The target is a transcriptional regulator of the MarR family from Shewanella, or possibly one domain of it. The site is a helical surface bearing two leucines and several charged side chains, together with nearby loops and the tail of the chain. The binder is a helical minibinder of 82 residues.

Target sequence: MSPTAGNLKSELAKLLVQNERLLDKKLESALQQRKKTLGNVQWRILTNLIEASEGLSMKDLSLLTHTNDSTLTKVVDKLVNDSLVYRRPHPKDRRKILIISSSKGKALHAKLESDVNQCYEKMFEPLSAQQMKSLQNILQTLNNEGSLTL

Starting binder: MHSALKSRLKNSMKEAIGSGLSIEEAIRQFAKRFDDYAPGALKIFIRLGRQIAEENASDPALAEFARRFIEALQEELRRRAQ

Predicted structure:
């Protein structure tokens, strides 16, 4: 590997980390404007639960949010304590617990959704449509990390 | 919102296609790996499978595998509803 190629890969890694941190801070700020804040992981959990109105197991949420089991448990417990989600036994297998968004959780998500979308619009505003498509393809290539682990 | 998951699902389909199994057996084994997920999650995987089929129409083996995967998950959902 040439020194120039090695330096570029190192710089790209730093830029990806910096941009992830920048996005995370902007989203956290948008979510926190209303004093009763959601974290980014809580937001992702609620978004998935709203799409899957019948409920999701903890295993489902771990896969869908890319969040390890211990972190997910703590975050779901907080969402339950805030009455934004609730737990329900699966109708056909009572050992399985489903997590379901509450009406309060749905209302909070709807209230914050425009702030989150505006954050995304601002982040990508400097890019043309062609640049955004190219970036998408590049990031998908990098995300080709292998197969699903089920 | 599931772009990384879709990419990994697509890669898993490609691996199943290249496994050396018949297409029928590859689909059956692949779909069986999803039995442990709730109906809501299976519906998300069905949506992702549709996107894969639509976005990869130029790869007929992949598009057909994705369509057959969708059918297998829909059948599993129907079986659970009985």
């Amino acid at each position: 590997m040439s020194p120039t190629a090695g330096n570029l890969k190192s710089e790209l890694a730093k830029l990806l980390v910096q941009n992830e941190r920048l996005l995370d801070k902007k989203l956290e700020s948008a979510l926190q404007q209303r004093k009763k804040t959601l974290g980014n992981v809580q937001w992702r959990i609620l978004t998935n639960l709203i799409e899957a109105s019948e409920g999701l197991s903890m295993k489902d949420l771990s896969l869908l949010t890319h969040t390890n089991d211990s972190t997910l448990t703590k975050v779901v417990d907080k969402l339950v304590n805030d009455s934004l989600v609730y737990r329900r036994p699966h109708p056909k297998d009572r050992r399985k617990i489903l997590i379901i968004s509450s009406s309060k959780g749905k209302a909070l998500h709807a209230k914050l959704e425009s702030d989150v979308n505006q954050c995304y619009e601002k982040m990508f505003e400097p890019l043309s449509a062609q640049q955004m498509k190219s970036l998408q393809n590049i990031l998908q290539t990098l995300n080709n990390e292998g197969s699903l682990t089920l | 919102m599931h772009s990384a998951l879709k990419s990994r699902l697509k890669n898993s389909m490609k691996e199943a296609i290249g496994s050396g199994l018949s297409i029928e057996e590859a689909i059956r084994q692949f779909a069986k790996r999803f039995d442990d997920y709730a109906p809501g999650a299976l519906k998300i995987f069905i949506r992702l499978g549709r996107q894969i089929a639509e976005e990869n129409a130029s790869d007929p083996a992949l598009a057909e595998f994705a369509r057959r995967f969708i059918e297998a998950l829909q059948e599993e959902l129907r079986r659970r509803a009985q």

All structures and binding effects here come from computation, and none has been measured. Each trial alters the running best, which is initially the starting binder. Replaced residues always belong to the binder, and the partners they touch belong to the target.

## Trial 1: position 5

Leu5, in the first helix, packs against target Leu63 and Leu148. How is predicted binding affected by p.Leu5Met?

Very negatively, and the variant has no reliable pose. Methionine is also hydrophobic, but longer and more flexible, so this spot probably depends on shape as well as oiliness.

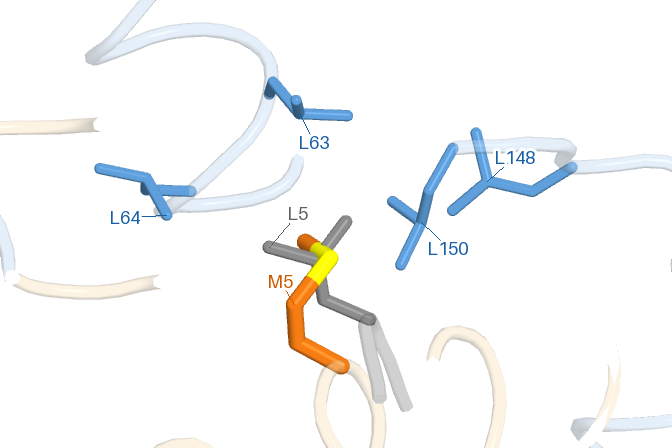
The p.Leu5Met replacement near Leu63, Leu64, Leu148 and Leu150, with the old side chain gray, the new one orange and target residues blue. The close-ups each come from a single predicted structure, whose polar contacts are dashed; only those that persist from model to model count as bonds in the text.

## Trial 2: positions 1, 2 and 41

At the binder's N-terminus, Met1 rests on target Thr47 and His2 hydrogen-bonds to Asn48; in the third helix, Ala41 sits against Asp60. Is the variant with p.Met1Val, p.His2Gln and p.Ala41Ile predicted to be a poorer binder than the running best?

Yes, far poorer, with no dependable placement. Valine may lack reach, or isoleucine may crowd Asp60, but the three effects cannot be separated.

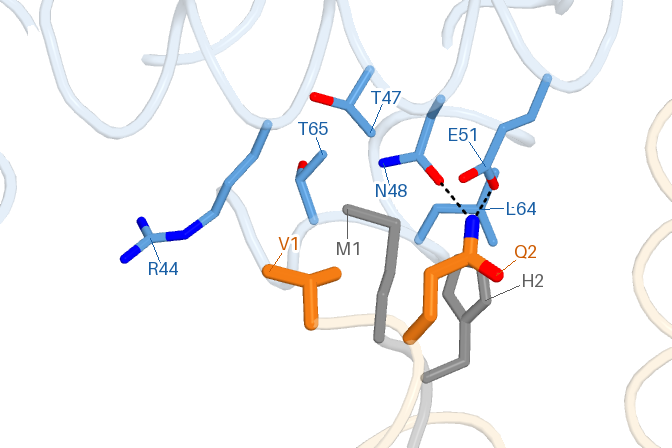
The p.Met1Val and p.His2Gln replacements near target Arg44, Thr47 and Asn48.

## Trial 3: positions 15, 37 and 41

Glu15 hydrogen-bonds to target Ser147, the loop residue Tyr37 lies across Lys59, Asp60, Leu63 and Leu150, and Ala41 meets Asp60. With p.Glu15Thr, p.Tyr37Asp and p.Ala41Lys, is the binder expected to hold on as well as before?

No, much less well, and its position becomes uncertain. Trading a broad ring for a negative charge beside Asp60 is a plausible cause, though either other replacement could contribute.

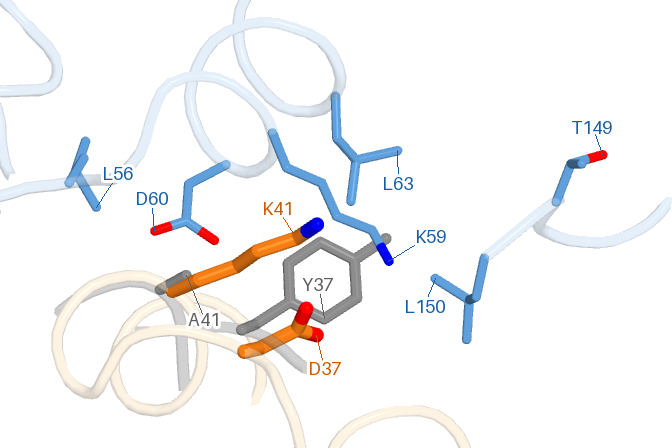
The p.Tyr37Asp and p.Ala41Lys replacements, laid onto the earlier design's pose, near target Lys59, Asp60 and Leu63.

## Trial 4: positions 10, 12 and 47

Lys10 has no steady partner, Ser12 hydrogen-bonds to the backbone of target Leu148, and binder Arg47 forms a salt bridge with Glu51. Suppose you are deciding whether to order the variant with p.Lys10Arg, p.Ser12Ala and p.Arg47Lys: is it predicted to bind better or worse?

Neither; it is about the same, and the running best stays. Arg10 grazes Asn144, Ala12 only brushes Leu148, and Lys47 keeps the salt bridge. Binder Ala81 gains a backbone hydrogen bond to Lys92. The serine's bond seems dispensable, unless the other changes offset its loss.

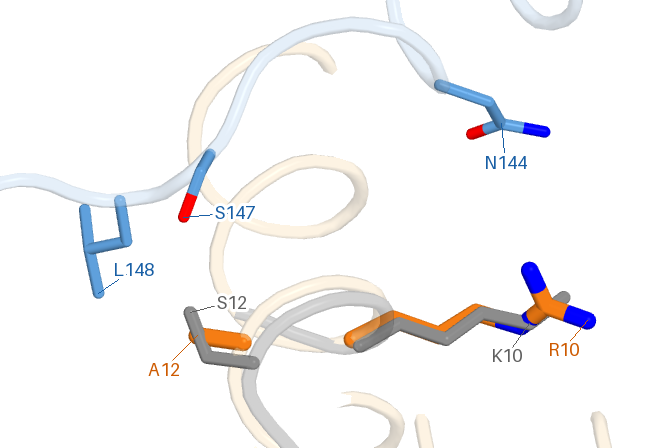
The p.Ser12Ala and p.Lys10Arg replacements near target Asn144, Ser147 and Leu148.

## Trial 5: positions 5 and 41

Leu5 lies against target Leu63 and Leu148, and Ala41 against Asp60. Do p.Leu5Ile and p.Ala41Gln weaken the modelled interaction?

Yes, greatly, leaving no trustworthy pose. Isoleucine branches closer to the backbone than leucine, and glutamine needs more room than alanine. Either could spoil a close fit.

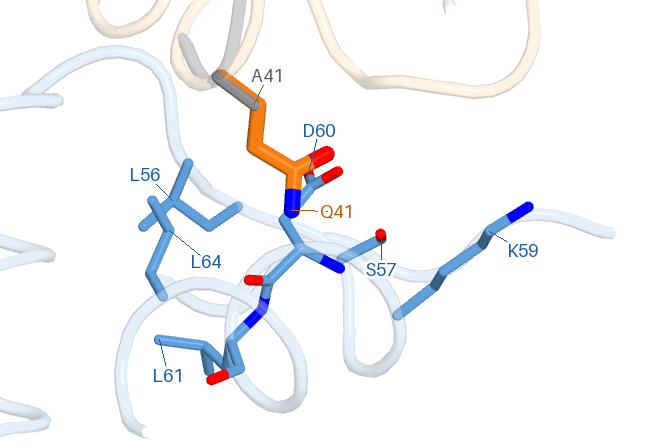
The p.Ala41Gln replacement, laid onto the earlier design's pose, near target Leu56, Asp60 and Leu64.

## Trial 6: position 2

His2 hydrogen-bonds to target Asn48. How does p.His2Tyr affect predicted binding?

Negatively. Tyr2 keeps the hydrogen bond and adds packing on Asn48 and Leu64, but binder Ile44 loses its contact with Glu51. The larger ring may nudge its neighbours out of place, so a local gain need not help the whole interface.

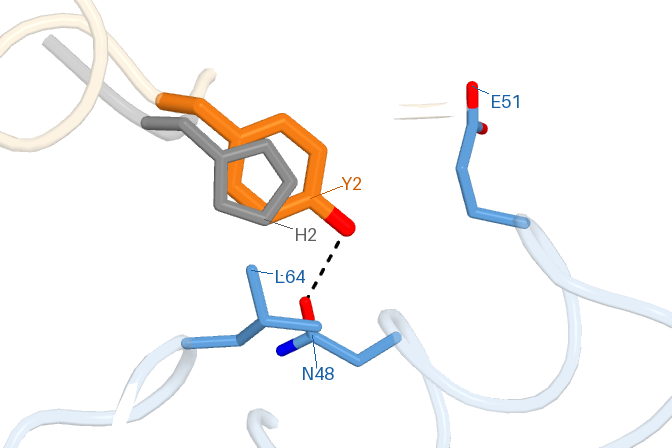
The p.His2Tyr replacement near target Asn48, Glu51 and Leu64.

## Trial 7: position 40

Gly40, early in the third helix, skims target Ala52, Glu54, Gly55 and Leu56. Is the p.Gly40Leu variant computed to be a poorer binder?

Yes, by a wide margin, and it cannot be placed with confidence. Glycine has no side chain, which probably lets the helix approach this target loop. Light contact does not necessarily mean spare room.

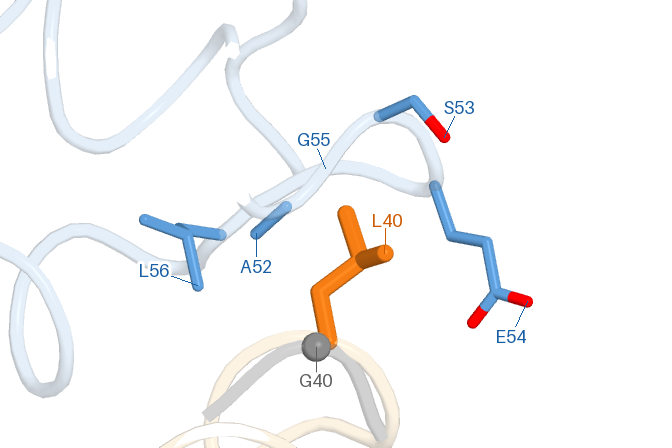
The p.Gly40Leu replacement, laid onto the earlier design's pose, beside target Ala52, Glu54, Gly55 and Leu56.

## Trial 8: positions 3, 11 and 44

Ser3 has no regular partner, Asn11 brushes target Asn144, Gly146 and Ser147, and Ile44 packs on Glu51 and Leu64. With p.Ser3Lys, p.Asn11Tyr and p.Ile44Leu, is the predicted hold as good as before?

No, it is far weaker, and no clear pose emerges. Tyrosine may crowd the target's tail, or leucine may fit Leu64 less snugly; this trial cannot tell.

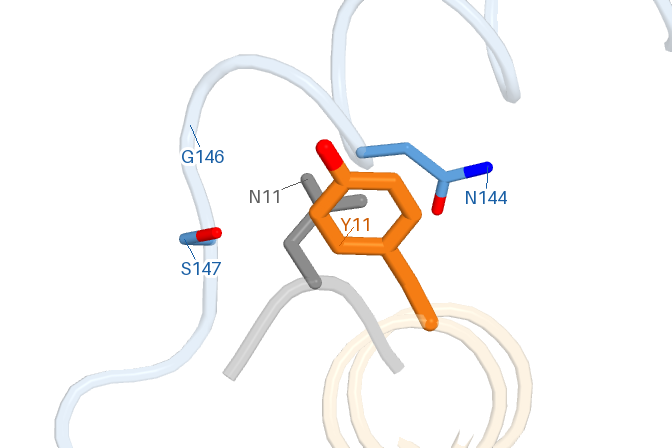
The p.Asn11Tyr replacement near target Asn144, Gly146 and Ser147.

## Trial 9: positions 1 and 12

Met1 rests on target Thr47, and Ser12 bonds to the backbone of Leu148. If you were weighing an order for the variant with p.Met1Glu and p.Ser12Gln, should you expect better or worse binding?

Worse; predicted binding drops, and the pose is doubtful. Glutamate puts a charge where methionine offered a nonpolar surface, and glutamine may be too long where serine and alanine both fit. Neither is tested alone.

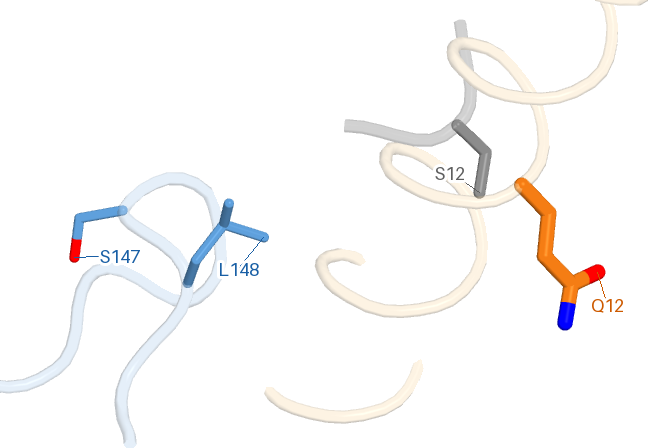
The p.Ser12Gln replacement near target Ser147 and Leu148.

## Trial 10: positions 3, 10 and 39

Ser3 and Lys10 make no lasting contact, while Pro39, at the start of the third helix, grazes target Glu54 and His90. Do p.Ser3Ala, p.Lys10Arg and p.Pro39Asp weaken the predicted interaction?

No, it tightens greatly, and this variant becomes the running best. Ala3, Arg10 and Asp39 only brush Asn143, Gln140 and Glu54, respectively. Elsewhere, binder Ser7 and Arg33 bond to the backbones of Asn143 and Leu150, and Arg8 packs on Glu145, while Phe34 lets go of Leu150 and Gln82 of Lys92.

The new side chains' own contacts hardly explain the gain. Alanine favors helices and aspartate suits a helix's first turn, so the binder may be better shaped, but no single replacement can take the credit.

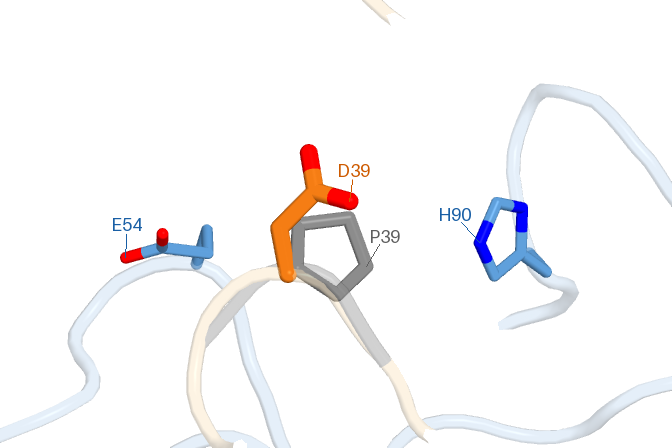
The p.Pro39Asp replacement near target Glu54 and His90.

## Trial 11: positions 5, 10 and 44

Leu5 still packs on target Leu63 and Leu148, Arg10 grazes Gln140, and Ile44 meets Glu51 and Leu64. What do p.Leu5Phe, p.Arg10Gln and p.Ile44Leu do to predicted binding?

They harm it severely, and the model finds no convincing pose. A rigid ring may not fit leucine's place. However, p.Ile44Leu also appears in trial 8, and losing the arginine could matter too.

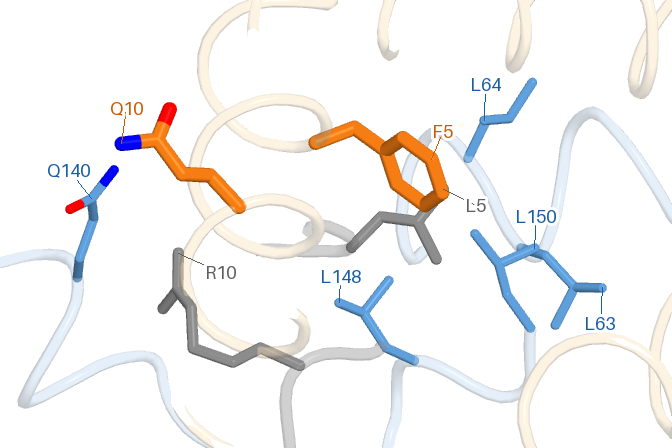
The p.Leu5Phe and p.Arg10Gln replacements near target Leu63, Leu64, Gln140 and Leu148.

## Trial 12: positions 12, 40 and 80

Ser12 bonds to the backbone of target Leu148, Gly40 skims the loop from Ala52 to Leu56, and Arg80, in the fourth helix, makes a backbone hydrogen bond to Lys92. Do p.Ser12Glu, p.Gly40Val and p.Arg80Tyr give a poorer predicted binder?

Yes, a much poorer one, with an unresolved placement. Crowding at position 40 would agree with trial 7, although valine is not isolated here.

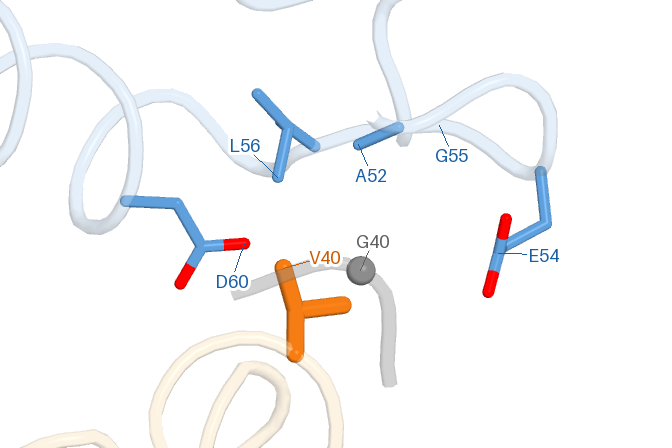
The p.Gly40Val replacement, laid onto the earlier design's pose, near target Ala52, Gly55 and Leu56.

## Trial 13: position 5

Leu5 sits against target Leu63 and Leu148. Is the p.Leu5Thr variant expected to hold on as well as the running best?

No, less well. Thr5 makes only faint contact with Leu63, Leu64 and Leu148. Binder His2 and Ser7 gain hydrogen bonds to Glu51 and Asn143, while Arg33 loses its bond to Leu150. Small, polar threonine probably underfills a space that methionine fills in the wrong shape.

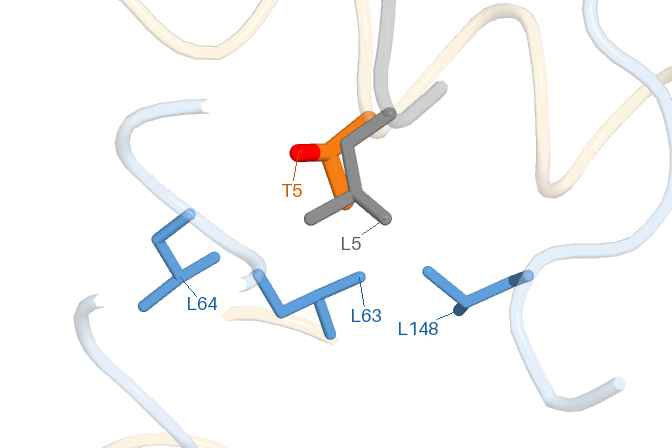
The p.Leu5Thr replacement near target Leu63, Leu64 and Leu148.

## Trial 14: positions 40, 41 and 44

Along the third helix, Gly40 faces the target loop around Gly55, Ala41 touches Asp60, and Ile44 packs on Glu51 and Leu64. Before ordering the variant with p.Gly40His, p.Ala41Trp and p.Ile44Lys, would you predict better or worse binding?

Far worse is the prediction, with no settled pose. Two rings replace the smallest residues and a charge replaces a hydrophobic contact, so this face probably cannot lie against the target.

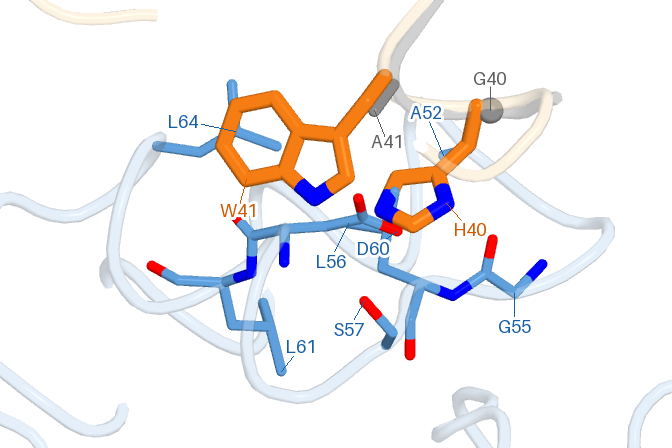
The p.Gly40His and p.Ala41Trp replacements, laid onto the earlier design's pose, near target Gly55, Leu56 and Asp60.

## Trial 15: positions 45 and 47

Phe45 packs on target Leu63 and Leu150, and binder Arg47 pairs with Glu51. Do p.Phe45Leu and p.Arg47Lys weaken the computed interaction?

No, it tightens, and both replacements join the running best. Leu45 just reaches Leu150, and Lys47 preserves the salt bridge. Reduced contact is no obvious explanation for a gain. A smaller hydrophobic side chain may let the helices settle, though lysine could also contribute.

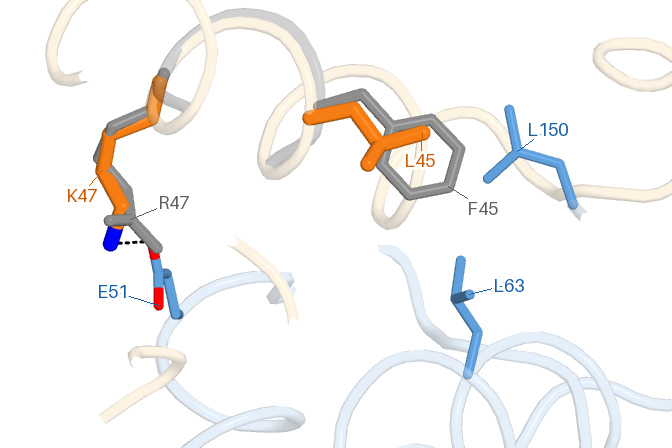
The p.Phe45Leu and p.Arg47Lys replacements near target Glu51, Leu63 and Leu150.

## Trial 16: position 27

Ile27, in the second helix, has no steady contact with the target. How is predicted binding affected by p.Ile27Val?

Positively, so valine is carried forward. Val27 also stays clear of the target, yet the interface shifts. Binder Ser7 bonds to Asn144 and Arg8 packs on His66 and Leu150, while Leu5, Leu9 and Ser12 lose their contacts with Leu148. Removing one methyl group may adjust the binder's internal packing and so change how it meets the target's tail.

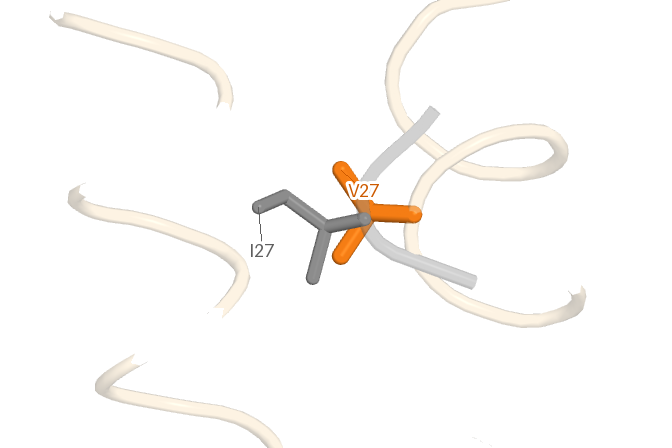
The p.Ile27Val replacement, with no target residue close enough to be drawn.

## Trial 17: positions 3 and 45

Ala3 brushes target Asn143, and Leu45 now packs on Leu63. Is the variant with p.Ala3Leu and p.Leu45Gln predicted to be a poorer binder?

Yes, far poorer. Leu3 still only brushes Asn143, and Gln45 leaves Leu63 to graze Leu64. Binder Met1 loses Thr47, Leu5 loses Leu64, and Arg8 loses a hydrogen bond to His66. A polar amide in a hydrophobic cluster is the likelier cause, though the replacements come together.

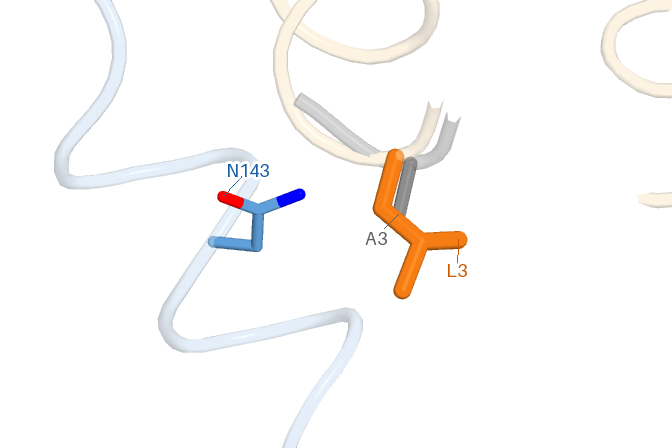
The p.Ala3Leu replacement near target Asn143.

## Trial 18: positions 8 and 30

Arg8 hydrogen-bonds to target His66 and the backbone of Thr149, and packs on His66 and Leu150. Phe30, in the second helix, lightly touches Leu150. With p.Arg8Phe and p.Phe30Val, does the modelled binder hold on as well as before?

No, far less well, and it lacks a credible pose. Phenylalanine cannot make arginine's side-chain hydrogen bonds, and valine may leave a gap inside the binder. Either could be responsible.

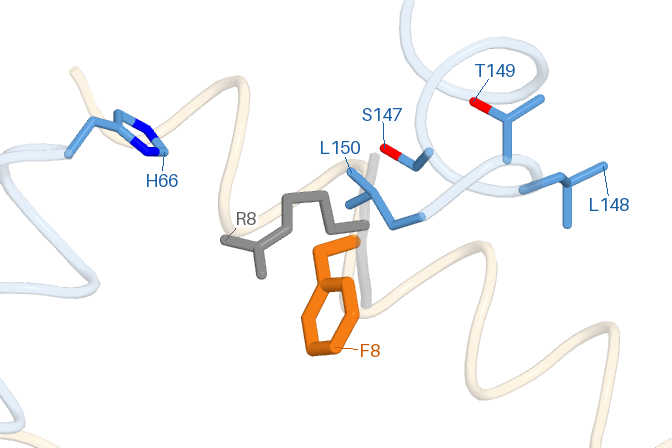
The p.Arg8Phe replacement near target His66, Thr149 and Leu150.

## What the predictions favor

The best design overall comes from trial 16 and carries p.Ser3Ala, p.Lys10Arg, p.Ile27Val, p.Pro39Asp, p.Phe45Leu and p.Arg47Lys. It is predicted to bind far better than the starting binder, with a confidently modelled interface.

Final binder: MHAALKSRLRNSMKEAIGSGLSIEEAVRQFAKRFDDYADGALKILIKLGRQIAEENASDPALAEFARRFIEALQEELRRRAQ

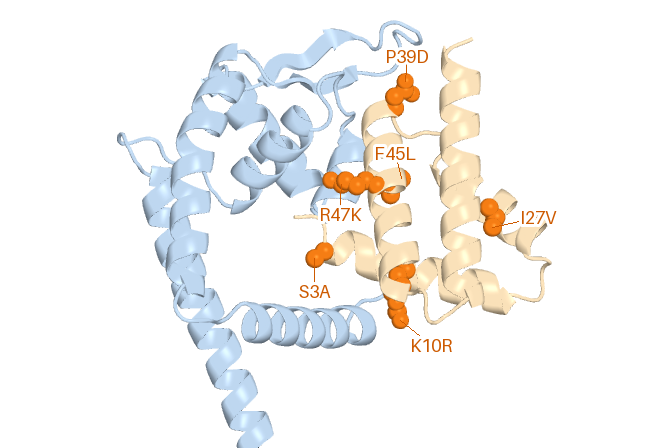
The whole final complex, with the target pale blue, the binder pale orange and side chains that differ from the start as orange spheres.

The predictions favor well-fitted hydrophobic side chains over target Leu63 and Leu64, supplied by binder Leu5, Tyr37, Ile44 and Leu45. At position 5, leucine does better than methionine or threonine, each tested alone. Glycine at 40 and alanine at 41 appear to allow a close approach, although the evidence for 41 comes only from combined replacements.

Polar contacts surround this centre. Binder Asp36 and Lys47 pair with target Lys59 and Glu51, and arginine also serves at 47. His2 bonds to Asn48, beside Met1 resting on Arg44 and Thr47. Arg8 holds His66 and the target's tail, where Ser7, Asn11 and Ser12 add hydrogen bonds and Phe34 packs on Leu150. Backbone bonds from Ala38 and Arg80 reach Asp60 and Lys92. Asp39 sits near the like-charged Glu54, so its presence does not show that the target prefers an acid there.

The predictions argue against bulk at binder positions 40 and 41, tyrosine at 2 and, less certainly, long side chains at 12 or polar substitutes at 37, 44 and 45. They favor keeping the central contacts while making modest changes around and behind them.